Side-chain changes in a minibinder against an RBBP9/YdeN family hydrolase

The target was an RBBP9/YdeN family alpha/beta hydrolase from Hyphomicrobiales, possibly one domain of the protein.

Target sequence: MPTRLLVPGFQGSGPGHWQYCWEKDDPDSIRVNQQDWDRPNRAQWLDRLIESLKSHPGATLVAHSLGAVLVAELATHPARHLVGAALLVAPCNLSLANQLHPGKIEFGPMPEARLPFPTVLVASHNDPYMRFDDAERYATLWGSDLKDIGHAGHINIASGFGRWSEGPVLASSLEQRTRKGSSLSISAPLANAASLPVAATGRMCR

Starting minibinder sequence: MSSFSPSERRDLRRRLEQMIRVLQQHLNDSDDDDDDPDVRFFRQMLDELQRIRNSPGMYDEFYDFIQ

Predicted starting complex, target first:
């Protein structure tokens, strides 16, 4: 199994968050640590992600919110070739996030380039940081398979996502689909993982 | 961070009130009825944040909301 790099978003993923629970539960997972969770800076955050990728080439990235946007920034960086696959959970729309948190997030505009590695974008219909039709647009731009998780808020503690049992299943399905690169790629559409439960009800992890 | 210092609580309240103001401005600028998808999107967020503001657990709930 490839290493899984957990890529948190704005404010980090503290106790009770599904990424925190994932880190504690999965010995093959490692969190990408940022110097300042409260003042995200694109260049600084990208440097830390790339350092982790260089230590774990071929990793599956498991990213949430601003962390998912950070992964999408790799599309135009040489480190894109170190990524095995990515699970992009509830990416935030930077224009909306900046309006909601003025002066906090020092990222540029949303990245729009196609990602050169397999991805699944997990989107919620009532995410305060991303309209569902915008999530569909970014899935198209990035070349991601869209996973509709129903009405799951921002897929965080507030919407009941502590121990998120469906997350590792999605990551495993994605990893199996990539199979150490694509030596056979003749029009094999993705295996459908859309039958997963709509909302996760996880216990608080701590 | 299951408990917040006085300065952290002041910051969380300021940020909650700021988010509410942003959402109210979006609703005022749209000048549309409740059936508009944009209005519904912002209305749902505003309603949830107003509930959090009035909650006994406001600071923890808001922190969980933005994380």
């Amino acid at each position: 199994m490839p290493t899984r790099l957990l890529v948190p978003g704005f404010q980090g993923s503290g106790p009770g968050h599904w990424q925190y629970c994932w880190e504690k539960d999965d010995p093959d997972s490692i969190r990408v640590n940022q110097q300042d969770w409260d003042r995200p800076n694109r260049a600084q955050w990208l440097d830390r992600l790339i350092e982790s990728l260089k230590s774990h080439p071929g990793a599956t990235l498991v990213a949430h919110s601003l962390g998912a946007v950070l992964v999408a920034e790799l599309a135009t960086h040489p480190a894109r070739h170190l990524v095995g696959a990515a699970l992009l959970v509830a990416p935030c729309n930077l224009s909306l996030a900046n309006q909601l948190h003025p002066g906090k997030i020092e990222f540029g505009p949303m990245p729009e380039a196609r990602l050169p590695f397999p991805t699944v974008l997990v989107a919620s219909h009532n995410d305060p940081y991303m309209r569902f039709d915008d999530a569909e647009r970014y899935a198209t731009l990035w070349g991601s398979d869209l996973k509709d998780i129903g009405h799951a808020g921002h897929i965080n503690i507030a919407s009941g996502f502590g121990r998120w049992s469906e997350g590792p299943v999605l990551a495993s399905s994605l990893e199996q689909r990539t199979r150490k690169g694509s030596s056979l790629s003749i029009s094999a559409p993705l295996a459908n993982a859309a039958s997963l439960p709509v909302a996760a009800t996880g216990r608080m992890c701590r | 961070m299951s408990s917040f210092s006085p300065s952290e609580r002041r910051d969380l309240r300021r940020r909650l009130e700021q988010m509410i103001r942003v959402l109210q401005q979006h609703l005022n600028d749209s000048d549309d009825d409740d059936d508009d998808p944009d209005v519904r999107f912002f209305r749902q967020m505003l309603d949830e944040l107003q509930r959090i503001r009035n909650s006994p657990g406001m600071y923890d709930e808001f922190y969980d909301f933005i994380q």

All structures, and all judgments of whether binding rose, fell or held, were computed rather than measured.

The first trial made the changes M19L+D64N. In the binder's first helix, M19 had packed on target L100 and H101, while D64 in the third helix had a backbone hydrogen bond to target N156 and lay against I157 and A158. Binding was evaluated for the pair, which was predicted to hurt it badly. No reliable pose emerged, so neither change could be singled out, and the starting sequence remained the working design.

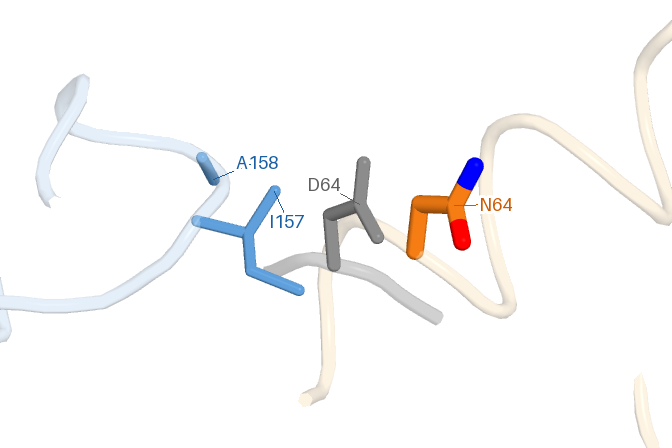
Binder change D64N near target I157 and A158, with the old side chain gray, the new one orange and target residues blue. These views use one predicted model apiece and draw its polar contacts as dashes; the text goes by what most predictions agree on, which may be fewer bonds.

Trial 2 combined M45K+F65Y. Both M45 (second helix) and F65 (third helix) had rested on target P128, and F65 also had a backbone hydrogen bond to N156. Applied to this binder, the changes were predicted to be highly detrimental. The complex could not be modelled with confidence, although a charged lysine would plausibly suit the nonpolar proline ring poorly.

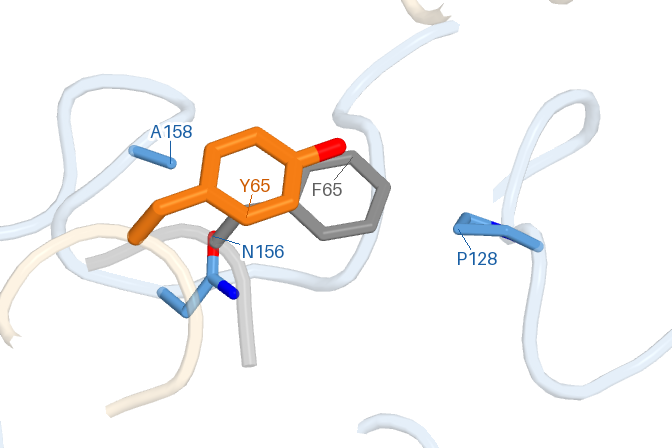
F65Y with target P128, N156 and A158.

In trial 3, D11N+M45L altered a first-helix aspartate that had grazed target K104 and the methionine on target P128. Put simply, the binder was expected to stick less tightly. L45 still met P128, but N11 had no lasting contact. Binder F42 gained target L96, and binder Q67 lost target S13. Removing a negative charge near K104 may have contributed.

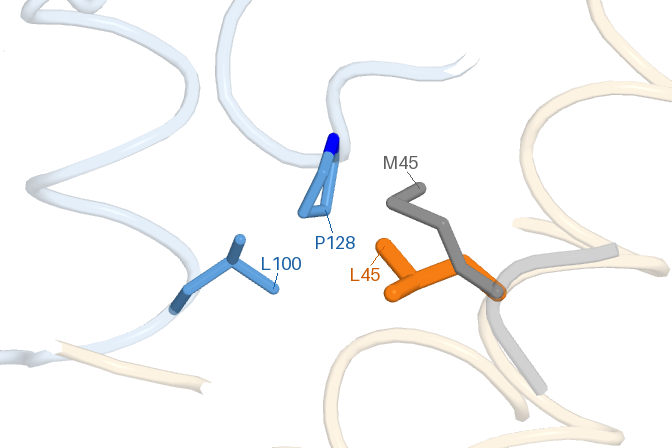
M45L with target L100 and P128.

Trial 4 paired P37I+F65Y. P37, in the second helix, had only brushed target R131, while F65 had lain on P128. The models suggested that this variant may well bind less tightly than the working design. I37 made no persistent contact, whereas Y65 kept P128 and the backbone bond to N156 and added A158. These contacts did not explain the decline.

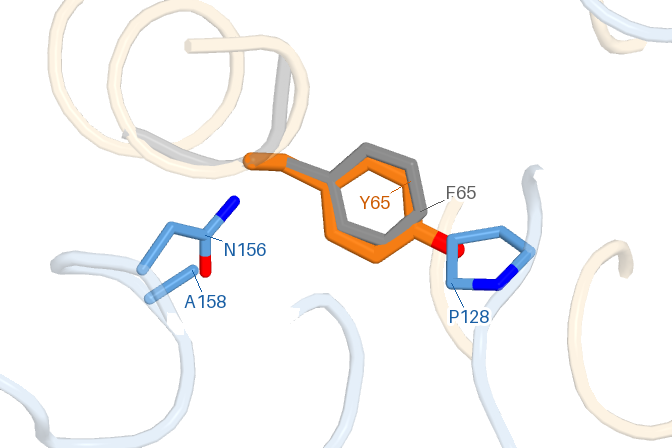
F65Y beside target P128, N156 and A158.

Trial 5 changed the binder's C-terminal end with I66V+Q67D. I66, in the third helix, had packed on target Q11 and H101, and the terminal Q67 had touched G12 and S13, with a backbone hydrogen bond to N156. Under these changes, predicted affinity moved sharply downward. No dependable pose was found. A second carboxylate beside the chain's own terminus may have been costly to bury.

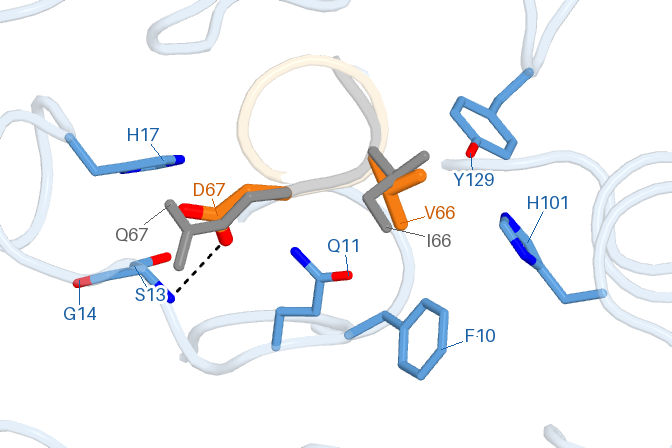
I66V+Q67D among target F10, Q11, S13, G14, H17, H101 and Y129.

Trial 6 introduced R15A+D64L. R15, in the first helix, had hydrogen-bonded to target Q11 near the like-charged K104, and D64 had adjoined target N156, I157 and A158. With this pair, the modelled complex seemed far more loosely bound. Its geometry was uncertain, but losing either the arginine's hydrogen bond or the polar group at 64 could have mattered.

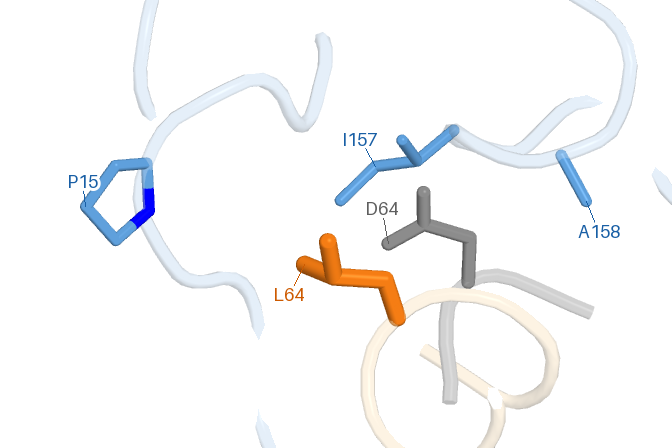
D64L with target P15, I157 and A158.

In trial 7, R15K+F65I replaced the binder's hydrogen-bond partner for target Q11 and its aromatic ring on P128. Binding was evaluated for the combination, which was predicted to weaken it greatly. Again there was no trustworthy pose. Lysine retains the charge but lacks arginine's hydrogen-bonding geometry, and isoleucine offers no flat face, so either could have been responsible.

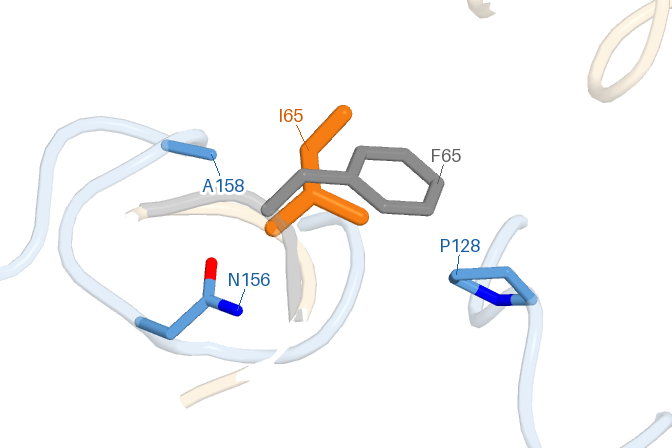
F65I laid onto the earlier design's pose, with target P128, N156 and A158.

Trial 8 made Q18H+D64N. Q18, in the first helix, had packed on target P102, and D64 had met N156, I157 and A158. Applied to this binder, the pair was predicted to be beneficial, and it became the working design. H18 kept P102 and added a hydrogen bond to the backbone of target Q99. N64 reproduced the aspartate's contacts, while binder Q67 left target S13. A ring able to both cover a proline and hydrogen-bond offered a plausible explanation.

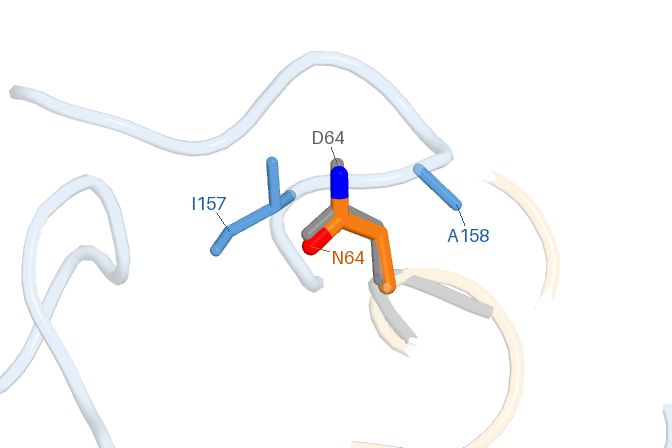
D64N next to target I157 and A158.

Trial 9 tested F41H+F65H. F41, in the second helix, had covered target L96, P128, M130 and R131, and F65 had also sat on P128. Put simply, the binder was predicted to stick much less tightly. H41 hydrogen-bonded to the backbone of P128 but gave up L96 and M130, and H65 kept only its backbone bond to N156. Binder D38 gained packing on target R131, and binder Q67 traded backbone partners Q11 and G12 for G14. The smaller, polar rings probably covered this nonpolar patch poorly.

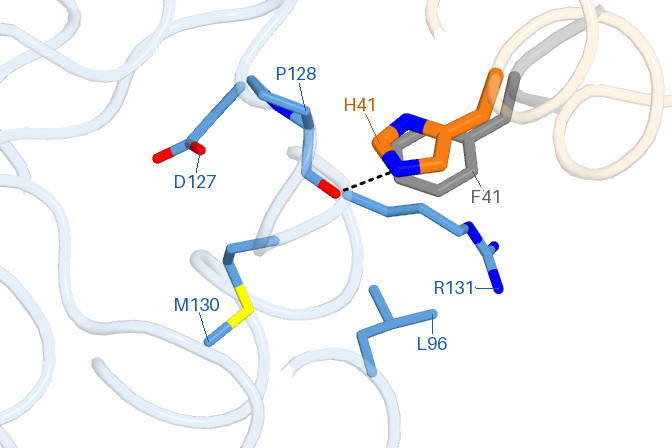
F41H with target L96, D127, P128, M130 and R131.

In trial 10, H18L+F65L replaced the histidine on target Q99 and P102 and the phenylalanine on P128. By prediction, this variant may well bind less tightly than the working design. L18 retained P102 but could not make the hydrogen bond, and L65 left P128 for A158. Binder Q67 again switched its bonds to target G14. Losing either the bond at 18 or the ring at 65 could account for the result.

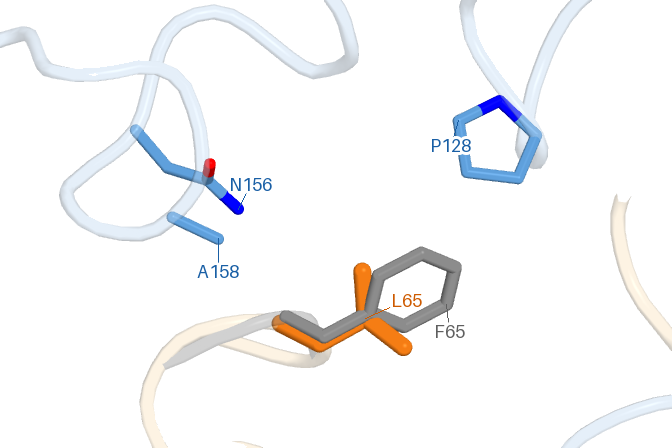
F65L with target P128, N156 and A158.

Trial 11 combined M19F+Q67V. M19 had lain on target L100 and H101, while Q67 had hydrogen-bonded to the backbones of Q11 and G12, touched H17 and bonded to N156 through its own backbone. Under these changes, computed affinity barely moved, and the working design was kept. F19 preserved the methionine's contacts, but V67 only packed on Q11. New contacts from binder H18 to target L100, and from the backbone of binder I66 to target Y129, may have compensated.

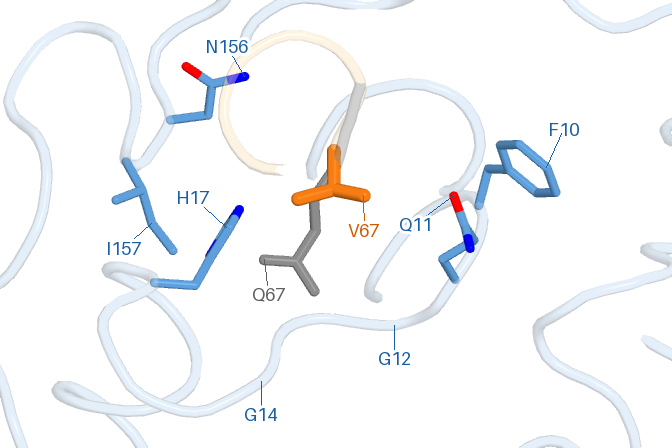
Q67V among target F10, Q11, G12, G14, H17, N156 and I157.

Trial 12 made M19L+N28A in the first helix, where M19 had contacted target L100 and H101 and N28 had no regular partner. With these changes, the predicted complex seemed much more loosely bound. No convincing pose resulted. M19L had now appeared in two large declines, so leucine's branched shape may fit poorly here, although it was never tested alone.

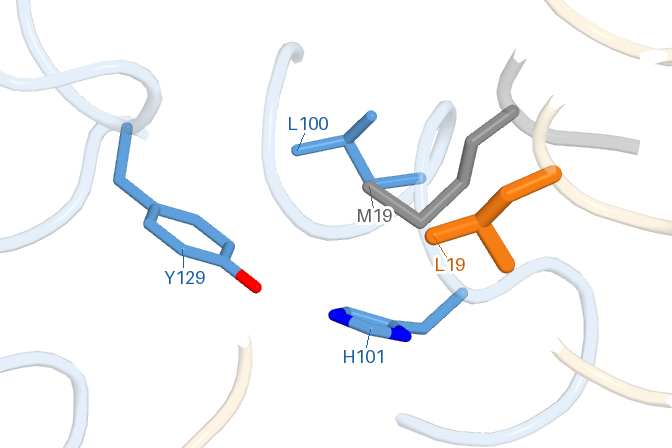
M19L with target L100, H101 and Y129.

In trial 13, P6E+N64D changed a first-helix proline without a stable target contact and restored the aspartate beside target N156, I157 and A158. Binding was evaluated for the pair, which neither clearly helped nor hurt in the predictions, and it was not retained. E6 found no partner, and D64 matched the asparagine's contacts. The apparent interchangeability at 64 pointed tentatively to Q18H as the source of the gain in trial 8.

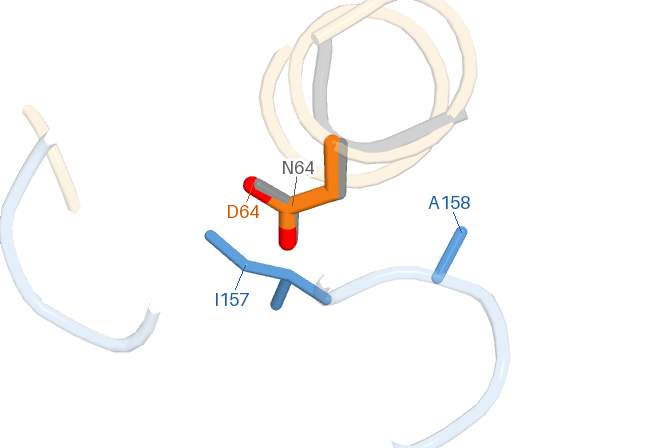
N64D with target I157 and A158.

Trial 14 shortened two side chains with M19A+I66V. M19 had packed on target L100 and H101, and I66 on Q11 and H101. Applied to the working design, the changes were predicted to be roughly neutral and were set aside. A19 scarcely reached L100, while V66 kept both partners and added F10. Binder D11 formed a salt bridge with target K104 and binder F65 reached target Y129, perhaps offsetting the lost packing and Q67's lost bond to target N156. Bulk at 19 thus appeared dispensable here, and valine's tolerance at 66 cast suspicion on Q67D in trial 5.

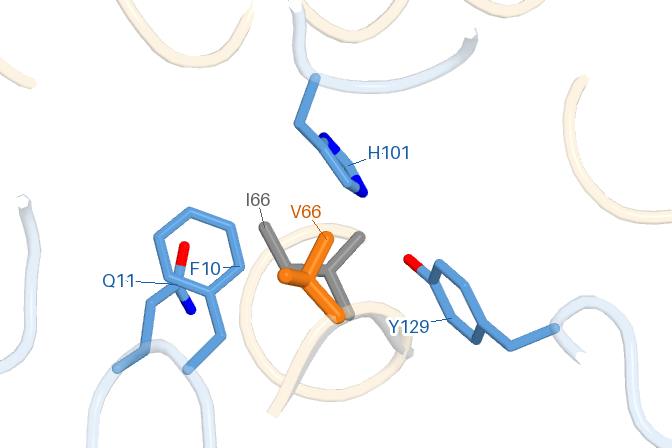
I66V with target F10, Q11, H101 and Y129.

Trial 15 introduced M45W+I66L. In the working design, M45 had touched target L100 and P128, and I66 had touched Q11 and H101. Put simply, the binder was expected to stick less tightly. W45 exchanged L100 for D127, and L66 lost H101. Binder N64 lost its backbone bond to target N156, and binder Q67 moved from target G12 to G14 and H17. The bulky indole or the different branching at 66 may have displaced the binder's C-terminal end.

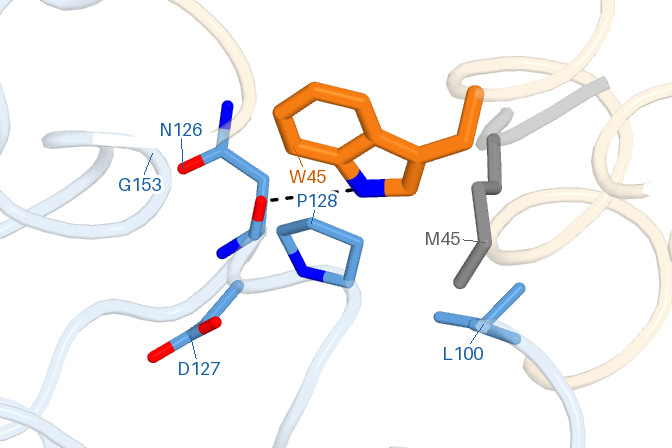
M45W with target L100, N126, D127, P128 and G153.

In trial 16, M45I+F65W changed the methionine on target L100 and P128 and the phenylalanine on P128. The models indicated that this variant may well bind more tightly, and it became the working design. I45 touched only P128. W65 kept P128 and the backbone bond to N156 while extending to Y129, and binder I66 gained target F10. The broader ring plausibly covered more nonpolar surface, although the two changes were not separated.

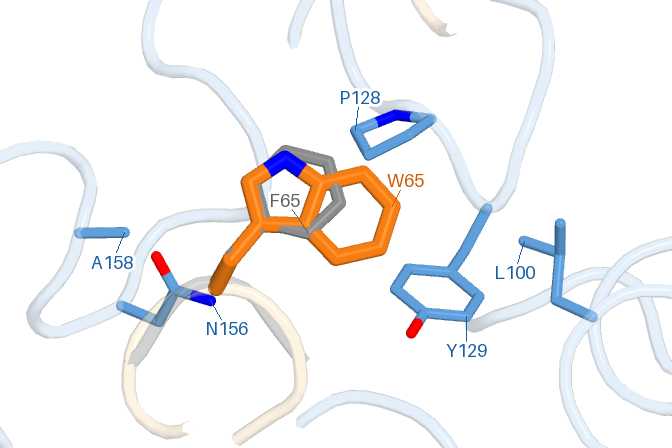
F65W with target L100, P128, Y129, N156 and A158.

Trial 17 made D35E+Q50L, in a binder loop and the second helix respectively, where neither residue had consistently touched the target. Under these changes, predicted affinity essentially did not move, and they were not adopted. Both new side chains also lacked steady contacts, which probably explained the neutrality.

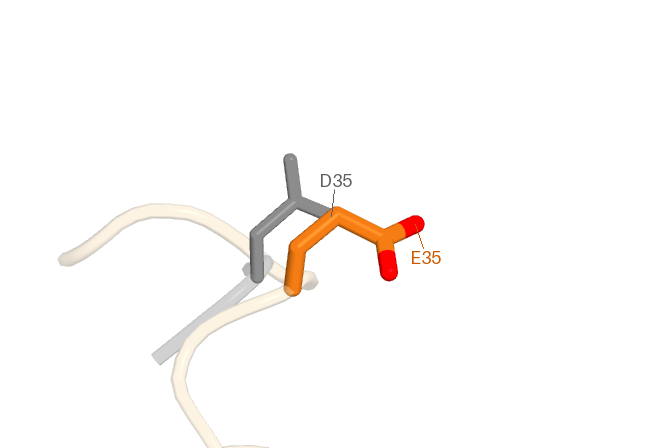
D35E, with no target residue close enough to draw.

Trial 18 combined R9K+D34P, at first-helix and loop positions that had no sustained target contact. With this pair, the modelled complex seemed about as tightly bound, and the working design stood. Neither replacement engaged the target, and the loop apparently accommodated proline.

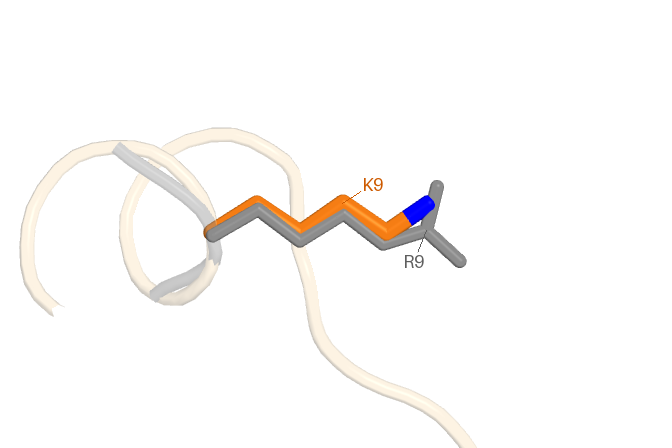
R9K, with no target residue near enough to show.

The best design overall came from trial 16 and carried Q18H+M45I+D64N+F65W. It was predicted to bind far better than the start, with a confidently modelled interface.

Final sequence: MSSFSPSERRDLRRRLEHMIRVLQQHLNDSDDDDDDPDVRFFRQILDELQRIRNSPGMYDEFYNWIQ

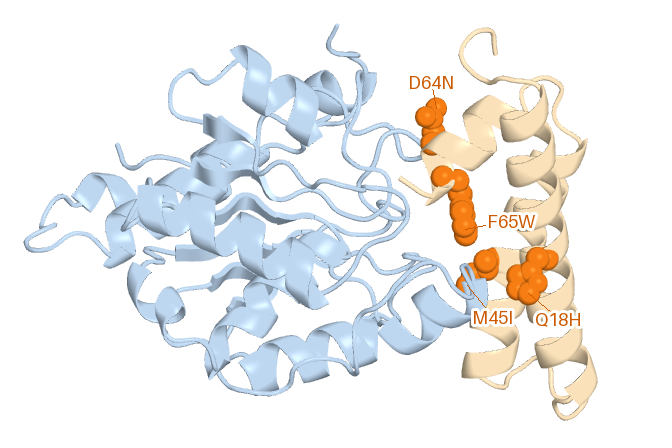
The final complex, with the target pale blue, the binder pale orange and side chains differing from the start as orange spheres.

The predictions favored nonpolar cover around target P128, supplied by binder F41, I45 and a large aromatic at 65, where tryptophan also reached Y129. Along the first helix, they favored histidine at 18 against target P102, although its bond to Q99 did not persist in the final model. Binder R15 and H26 hydrogen-bonded to target Q11 and Q99, and second-helix D38 formed a salt bridge with R131, though H26 and D38 were never varied. At the C-terminal end, binder residues 64, 65 and 67 bonded to target N156 through their backbones. Asparagine or aspartate suited 64, and a beta-branched side chain suited 66, against target F10 and H101.

Since all changes came in pairs, the cautions are provisional. The predictions disfavored replacing R15, leucine at 19 or 64, histidine at 41, lysine, leucine or tryptophan at 45, tyrosine, histidine or aliphatic residues at 65, leucine at 66 and aspartate at 67. Changes confined to positions away from the target brought no predicted gain.